Client: Near the end of my target, an aspartate sits between two cysteines, right at the binding site. The protein is a KTSC domain-containing protein from Flavobacteriaceae, possibly just one domain of it.

Target: MKNLLKYFIGIFILCLSVNTFSQEFACVELINYVKKEGREIGSVSSIQLINSSWLKKVTCYNIDGNLAVIANIKTNDYSLYGKDYIFCGITSYNWNAFNNSLYLLNSTYGELFHKYIFDYKCDCY

Starting nanobody: QVQLVESGGGLVQAEGSLRLSCLVSGDLFRFYRPGWYRQAPGKQREFVARISSRGTTEYADSVRGRFTISKDNSKKTLYLQMGSLQPEDTAVYYCRLRLFGDYWGQGTQVTVSS

Here is the predicted structure of the unmutated complex.
Amino acid sequence: MKNLLKYFIGIFILCLSVNTFSQEFACVELINYVKKEGREIGSVSSIQLINSSWLKKVTCYNIDGNLAVIANIKTNDYSLYGKDYIFCGITSYNWNAFNNSLYLLNSTYGELFHKYIFDYKCDCY
Amino acid sequence: QVQLVESGGGLVQAEGSLRLSCLVSGDLFRFYRPGWYRQAPGKQREFVARISSRGTTEYADSVRGRFTISKDNSKKTLYLQMGSLQPEDTAVYYCRLRLFGDYWGQGTQVTVSS
Repeated sequence: MKNLLKYFIGIFILCLSVNTFSQEFACVELINYVKKEGREIGSVSSIQLINSSWLKKVTCYNIDGNLAVIANIKTNDYSLYGKDYIFCGITSYNWNAFNNSLYLLNSTYGELFHKYIFDYKCDCY
Repeated sequence: QVQLVESGGGLVQAEGSLRLSCLVSGDLFRFYRPGWYRQAPGKQREFVARISSRGTTEYADSVRGRFTISKDNSKKTLYLQMGSLQPEDTAVYYCRLRLFGDYWGQGTQVTVSS
């Protein structure tokens, strides 16, 4: 009974680990696919983002005739580096509005990112 | 290019069942947020069901408890199991994929006779 329960618990833990790993791998795999197969059409560099505490780089790719955005985001104060996040279903209007110097007269990149990009997380999460 | 091939539509009597399938080309099926929509004659296209990459399901209130969406990543196929069909379910059913873009199938007719 106890030994059999140990095996069932072990199998359950392995299944949970595999599921969690598969989900993280799917998002990482999608990011790598876009970086490899996509055509970069524009970016907002770390120099342009020097005053942002959390948004460190934003790159837009054309992939299969559509737009995807990969943003490097610092999610805590203890990390020296941001983590890449991918956004899908981005329209040309939304990218151009985010990357428009005229809108920056009255808005930060962070505010524009929240307005035009942030809600479009890909469904790999 | 992503291609969608729908099948499984047809004529069925009320209270009957049908299973729709949508075969998806390409290697990225596991990343898509596939769903089913339908359009009855003279009406706007409406949401039926959606499944996330993690398998979380969402249904329109009109089909909840009667329809089941599922997918098989290895077969690159989206399914809609339709039970307890009523004449009001008569429509063209479309599969939809959303990832980098928004892709629709050609549709499959479902007709429920009384």

Consultant: That is Asp123, numbering each chain sequentially rather than by an antibody scheme. The site joins this tail to a helix carrying Glu29, Leu30 and Tyr33, and to strands and loops around Ile63 and Cys88. All structures and outcomes here come from computer prediction, and none is confirmed by experiment.

Client: The first round changes the binder's Gly101 to Phe, in CDR3. What happens?

Consultant: The score is essentially level, so the starting sequence remains the working design. Glycine only grazes target Asn66. The new ring rests on Gly89, but binder Phe100 loses target Leu30 and Val34, and binder Tyr103 loses its hydrogen bond to Asn66. These changes may cancel out.

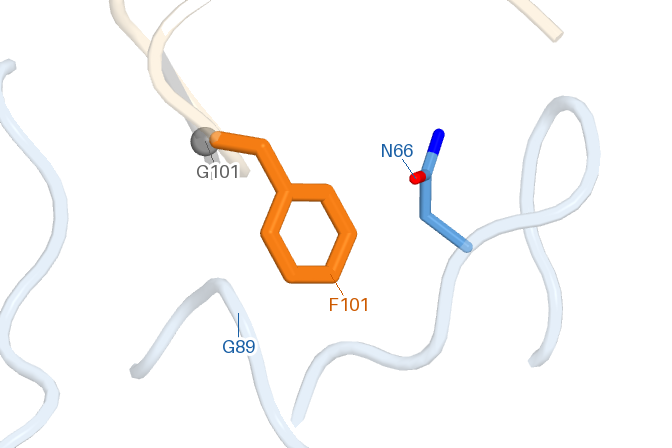
Gly101 to Phe near target Asn66 and Gly89, with the old side chain gray, the new one orange and target residues blue, as in every close-up. Throughout, dashed lines are the polar contacts of just the one model drawn; some don't hold up in repeat predictions, and the text doesn't count them.

Client: And Leu28 to Ile with Arg33 to Asp, both in CDR1?

Consultant: The pair outperforms in silico and becomes the working design. Leucine touches target Tyr33, while isoleucine also reaches Leu30, perhaps covering more nonpolar surface. Binder Phe31 gains target Cys124, and Tyr103 gains Asp64. Yet Asp33 puts a like charge beside target Asp123, where arginine had rested. Neither substitution can be credited separately.

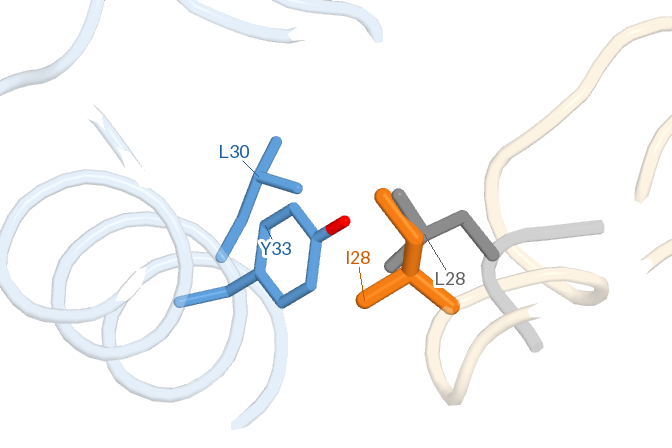
Leu28 to Ile beside target Leu30 and Tyr33.

Client: What about Ile28 to Leu with Phe100 to Leu, in CDR3?

Consultant: This is predicted to impair binding and is dropped. No reliable pose emerges. Phe100 normally nestles among target Leu30, Val34, Ile63, Ala68 and Cys88, a hydrophobic pocket that leucine may underfill, though position 28 could contribute too.

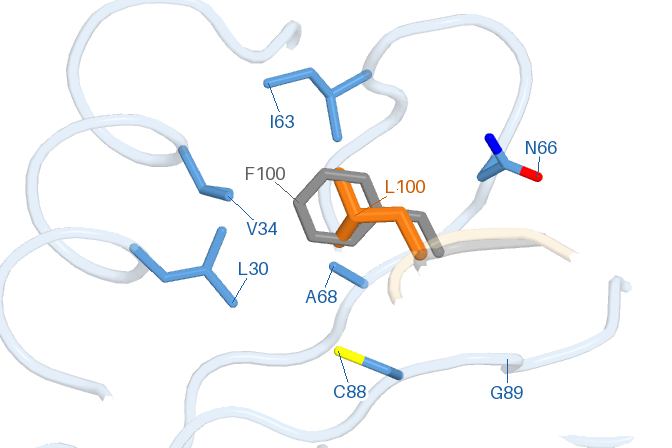
Phe100 to Leu among target Leu30, Val34, Ile63 and Cys88.

Client: Suppose CDR1 takes Ile28 to Leu, Tyr32 to Phe and Asp33 to Arg?

Consultant: That is inferior by the score and is not kept. Leu28 loses target Leu30, and Phe32 gives up a faint touch on Asp64. Arg33 meets Asp123 and hydrogen-bonds to the Tyr125 backbone, but the recently gained Cys124 and Asp64 contacts vanish. Restoring the complementary charge apparently cannot offset the rest.

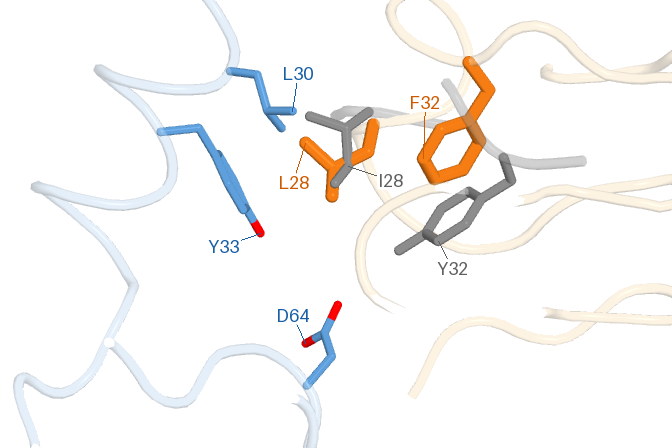
Ile28 to Leu and Tyr32 to Phe, with target Leu30, Tyr33 and Asp64.

Client: How about Phe31 to Tyr and Asp33 to Glu, plus Thr57 to Ile in CDR2?

Consultant: Predicted binding improves, and all three enter the working design. Tyr31 keeps the ring's contacts with target Ala26, Glu29, Leu30 and Cys124, adding hydrogen bonds to Glu29 and the Ala26 backbone. Glu33 remains a like charge near Asp123, and position 57 stays off the target. The hydroxyl is a tempting explanation, but this round does not isolate it.

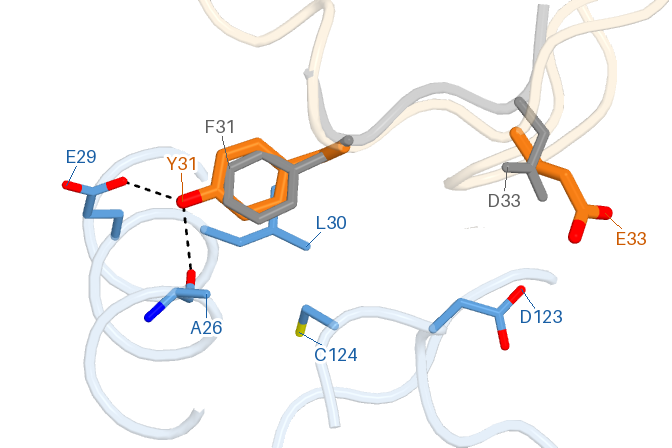
Phe31 to Tyr and Asp33 to Glu, with target Ala26, Glu29 and Asp123.

Client: What does Gly101 to Glu do?

Consultant: It underperforms severely in silico and is discarded. The model cannot place the binder with confidence. Since phenylalanine is tolerated here, size seems a less likely cause than negative charge near target Asn66 and the acidic Asp64.

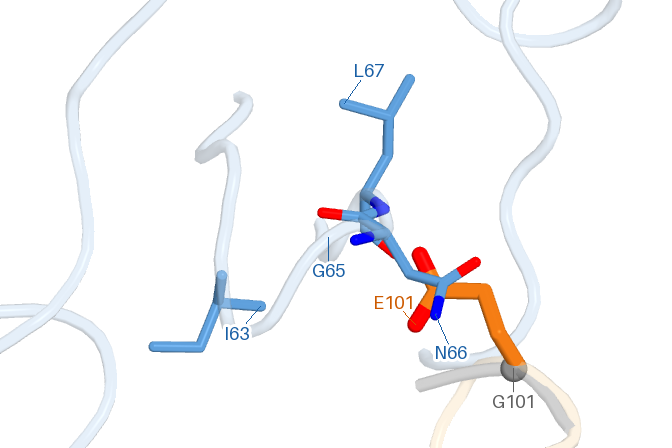
Gly101 to Glu, overlaid on the earlier pose near target Ile63 and Asn66.

Client: And Tyr32 to Arg with Arg54 to Ser, in CDR2?

Consultant: By the score, they are far inferior, so neither stays. Tyr32 only brushes target Asp64, while Arg54 hydrogen-bonds to the Tyr125 backbone, which a short serine might not reach. Without a trustworthy pose, the cause stays open.

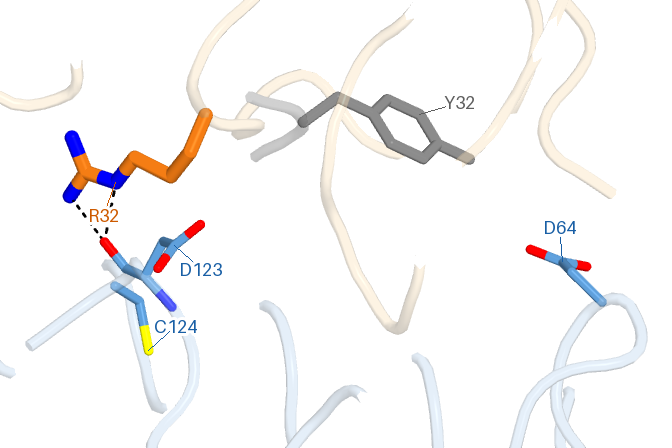
Tyr32 to Arg, with target Asp64, Asp123 and Cys124.

Client: What if Tyr31 to Phe, Ser53 to Arg and Phe100 to Leu come together?

Consultant: Binding is predicted to suffer greatly, and the set is rejected. No convincing complex forms. In CDR2, the small Ser53 hydrogen-bonds to the backbone of target Asp123, where arginine could be crowded. Shrinking the pocket residue at 100 is another suspect.

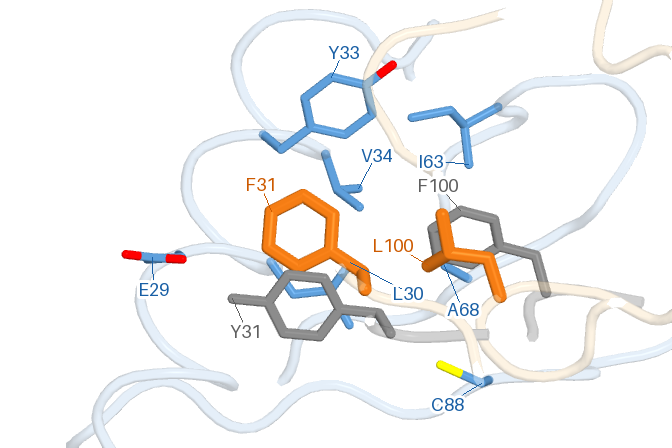
Phe100 to Leu and Tyr31 to Phe, with target Glu29, Leu30, Val34 and Ile63.

Client: And Tyr31 to Phe alone?

Consultant: It performs about equally in silico, and tyrosine stays. The ring keeps its target neighbors without the hydroxyl's hydrogen bonds. Meanwhile, binder Ser53 gains a bond to Asp123 and Arg54 loses its bond to Tyr125. The ring seems to matter more than the hydroxyl.

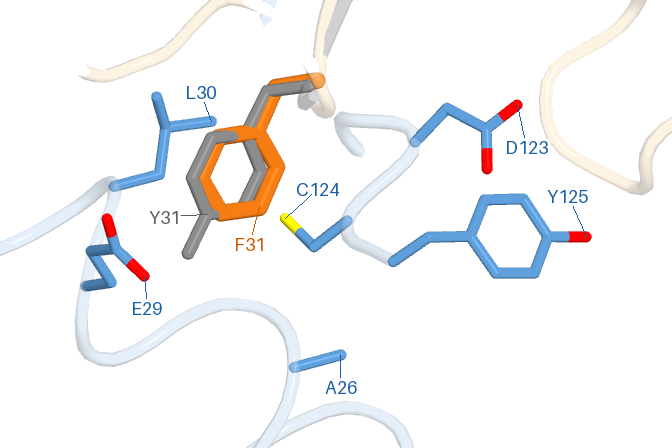
Tyr31 to Phe beside target Ala26, Glu29, Leu30 and Cys124.

Client: How do Tyr31 to Asn, Arg54 to Leu and Tyr103 to His fare?

Consultant: They underperform by a wide margin in silico and are set aside. The pose is uncertain. Together they remove the ring at 31, the arginine bonding to target Tyr125, and the CDR3 tyrosine bonding to Asn66 and the Asp64 backbone. Any of these losses could matter.

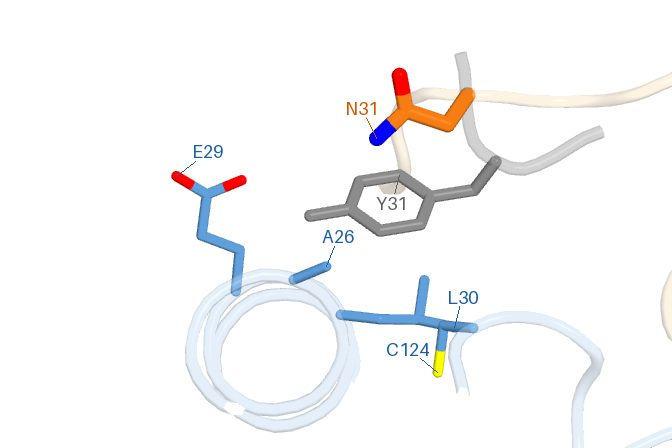
Tyr31 to Asn, overlaid on the earlier pose by target Ala26, Glu29 and Leu30.

Client: Within CDR3, what about Leu99 to Met with Tyr103 to Ser?

Consultant: The result is much inferior by the score and goes no further. No dependable pose is found. Leu99 lies against target Leu30 and Cys88, where flexible methionine may sit less snugly, and serine probably cannot span Asp64 and Asn66 as tyrosine does.

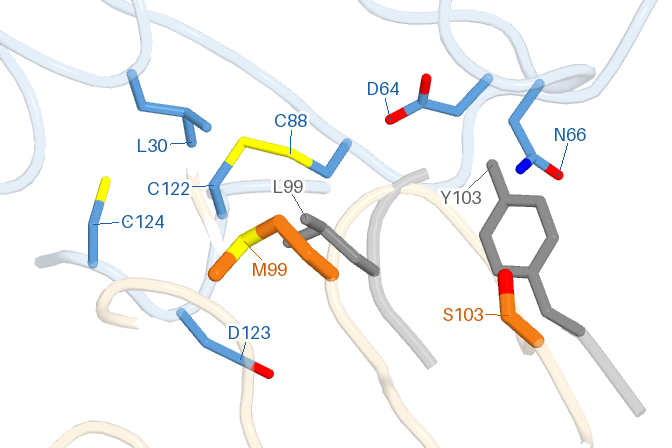
Leu99 to Met and Tyr103 to Ser, with target Leu30, Asp64, Asn66 and Cys88.

Client: And Arg30 to Asn, Tyr31 to Arg and Leu99 to Glu?

Consultant: These are predicted to impair binding heavily, so the working design stands. Placement is again unreliable. CDR1's Arg30 can no longer form its salt bridge with target Glu29, and charges replace both side chains lying on Leu30, plausibly at a steep cost.

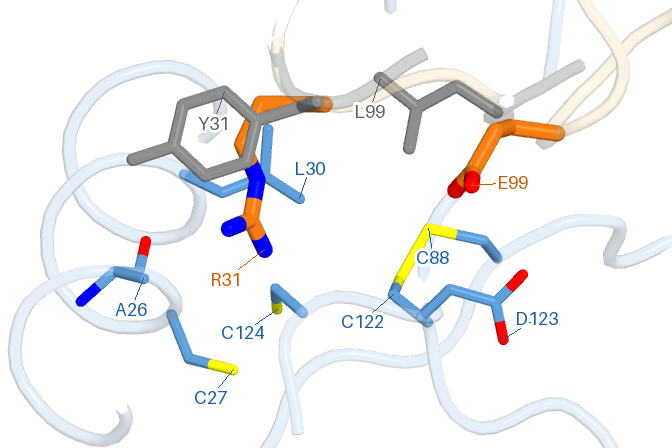
Tyr31 to Arg and Leu99 to Glu, overlaid on the earlier pose near target Ala26, Leu30 and Cys88.

Client: What comes of Tyr31 to Val?

Consultant: Valine underperforms in silico and is not adopted. It makes no lasting target contact, and the binder shifts. CDR1 neighbors pick up target Tyr33 and Glu29, but Arg54 and Tyr103 lose their hydrogen bonds. Given phenylalanine's result, a ring probably helps hold the pose.

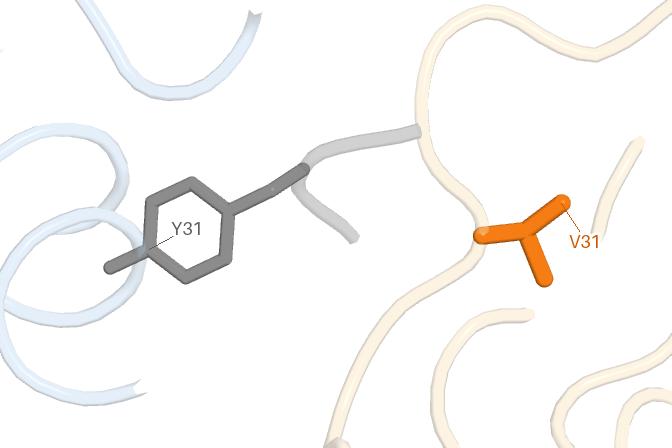
Tyr31 to Val, with the old binder overlaid on the new pose and no target residue close enough to draw.

Client: And Phe100 to Tyr?

Consultant: Predicted binding falls sharply, so phenylalanine stays. The model finds no firm pose. The added hydroxyl may be costly to bury among nonpolar target residues such as Leu30, Val34 and Ile63.

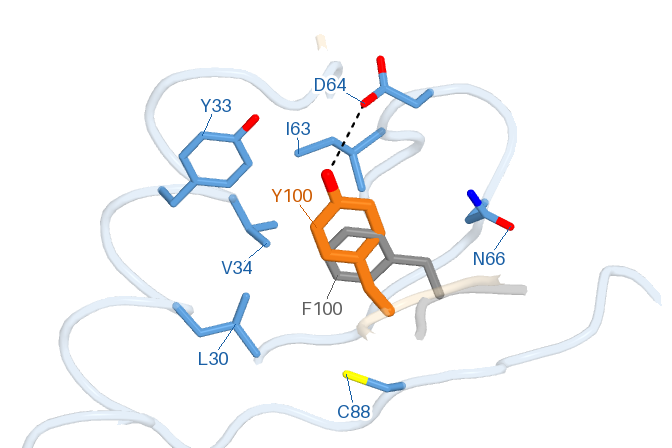
Phe100 to Tyr among target Leu30, Tyr33, Val34 and Ile63.

Client: What about Pro34 to Met, in CDR1?

Consultant: It is superior by the score and joins the working design. Neither residue holds a target contact. Binder Ser53 gains a hydrogen bond to target Asp123, and Glu33 no longer sits near that like charge. Removing proline may relax the backbone, but the contacts do not establish why.

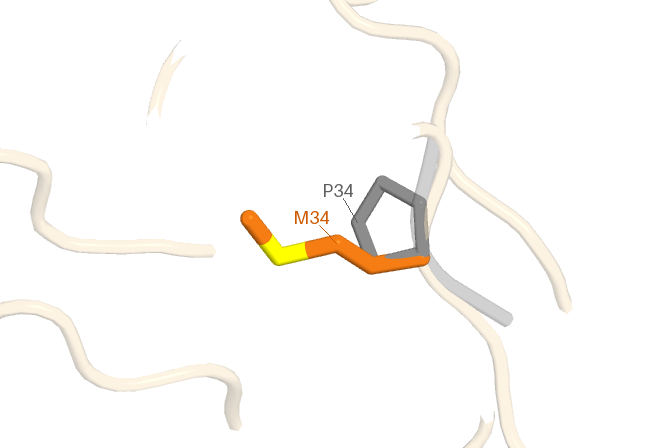
Pro34 to Met, with no target residue close enough to draw.

Client: How does Leu99 to Ile do?

Consultant: It badly underperforms in silico, and leucine is retained. Isoleucine keeps target Leu30 but loses Cys88. The pose shifts, and despite new contacts nearby, binder Tyr31 loses its Ala26 hydrogen bond and its packing on Glu29 and Leu30. Branching closer to the backbone seems a poor fit.

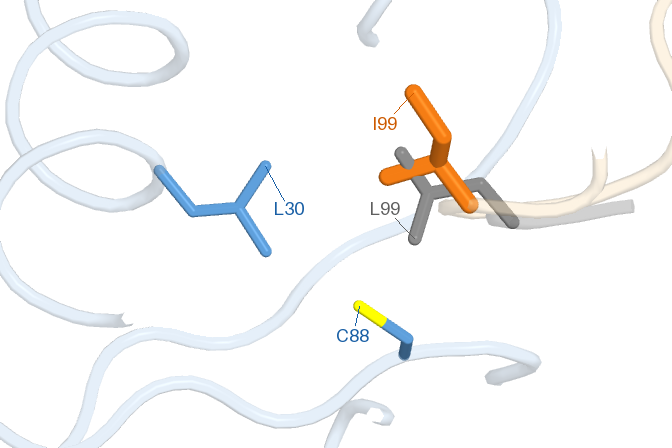
Leu99 to Ile beside target Leu30 and Cys88.

Client: And Tyr103 to Leu?

Consultant: Binding is predicted to weaken, so tyrosine remains. Leucine only skims target Asp64 and Asn66, and its side chain cannot hydrogen-bond. Binder Leu99 also loses Cys88, and Ser53 its bond to the Asp123 backbone. This polar edge appears to suit a polar ring.

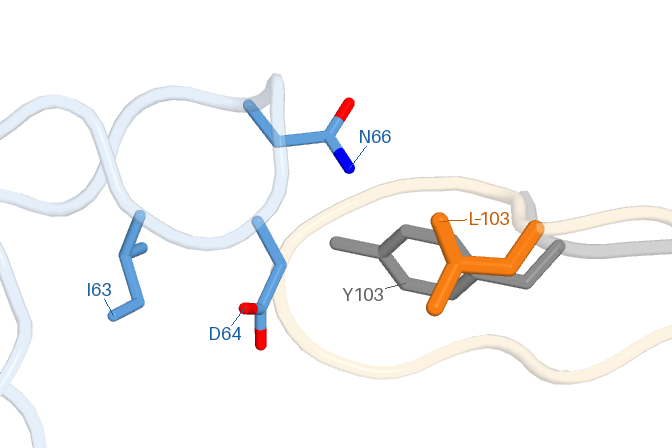
Tyr103 to Leu near target Ile63, Asp64 and Asn66.

Client: Suppose we combine Ile28 to Leu, Tyr31 to Phe and Phe100 to Leu?

Consultant: The combination is greatly inferior by the score and is dropped. Leu28 loses target Leu30, and Phe31 loses Cys124 and the hydrogen bonds. Leu100 keeps its backbone bond to Gly89 but packs against Ile63 alone. The emptied pocket is a likely cause, though not an isolated one.

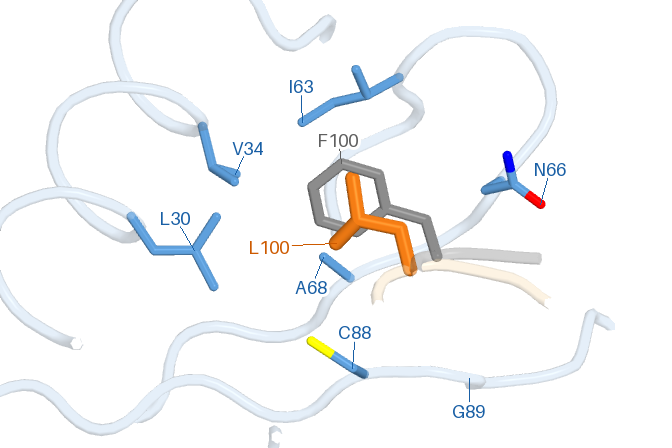
Phe100 to Leu, with target Leu30, Val34, Ile63 and Gly89.

Client: What about Ser53 to Ala with Phe100 to Tyr?

Consultant: They are predicted to impair binding substantially, and neither is kept. Alanine loses serine's hydrogen bonds to target Asp123. Tyr100 does occupy the pocket here, gaining Asn66 but losing Tyr33 and the Gly89 backbone bond. Tyrosine already fares poorly alone, so alanine's share is unclear.

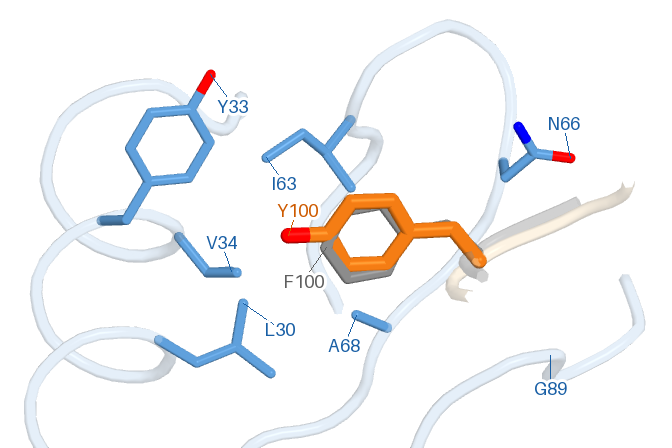
Phe100 to Tyr among target Leu30, Val34, Ile63 and Gly89.

Client: Which design is best overall?

Consultant: The one carrying Leu28 to Ile, Phe31 to Tyr, Arg33 to Glu, Pro34 to Met and Thr57 to Ile. It far outperforms the start in silico, with a moderately confident predicted interface.

Its sequence: QVQLVESGGGLVQAEGSLRLSCLVSGDIFRYYEMGWYRQAPGKQREFVARISSRGTIEYADSVRGRFTISKDNSKKTLYLQMGSLQPEDTAVYYCRLRLFGDYWGQGTQVTVSS

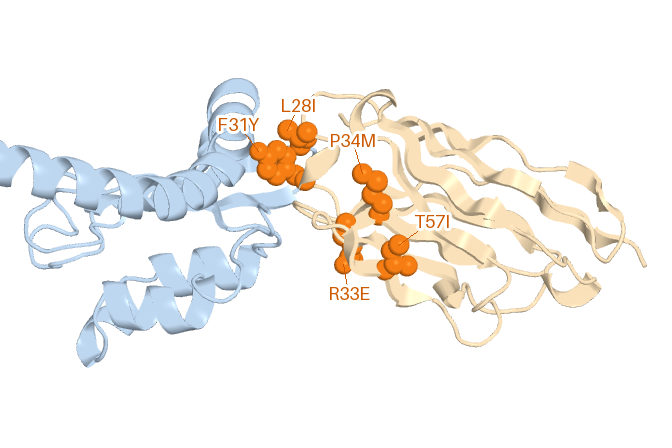
The final complex, with the target pale blue, the binder pale orange and side chains differing from the start as orange spheres.

Client: So what does this target want from a binder?

Consultant: The predictions favor a hydrophobic center: Phe100 in the target's Leu30, Val34 and Ile63 pocket, Leu99 against Leu30 and Cys88, and an aromatic ring at 31. Around it, they favor Tyr103 bonding to target Asp64 and Asn66, and Met over Pro at 34. Ile28 on the helix, Arg30 paired with Glu29, and Ser53 bonding to Asp123 also belong to the favored design, though none is tested alone. They disfavor Tyr and probably Leu at 100, Ile at 99, Glu at 101, and small or aliphatic replacements for the rings at 31 and 103.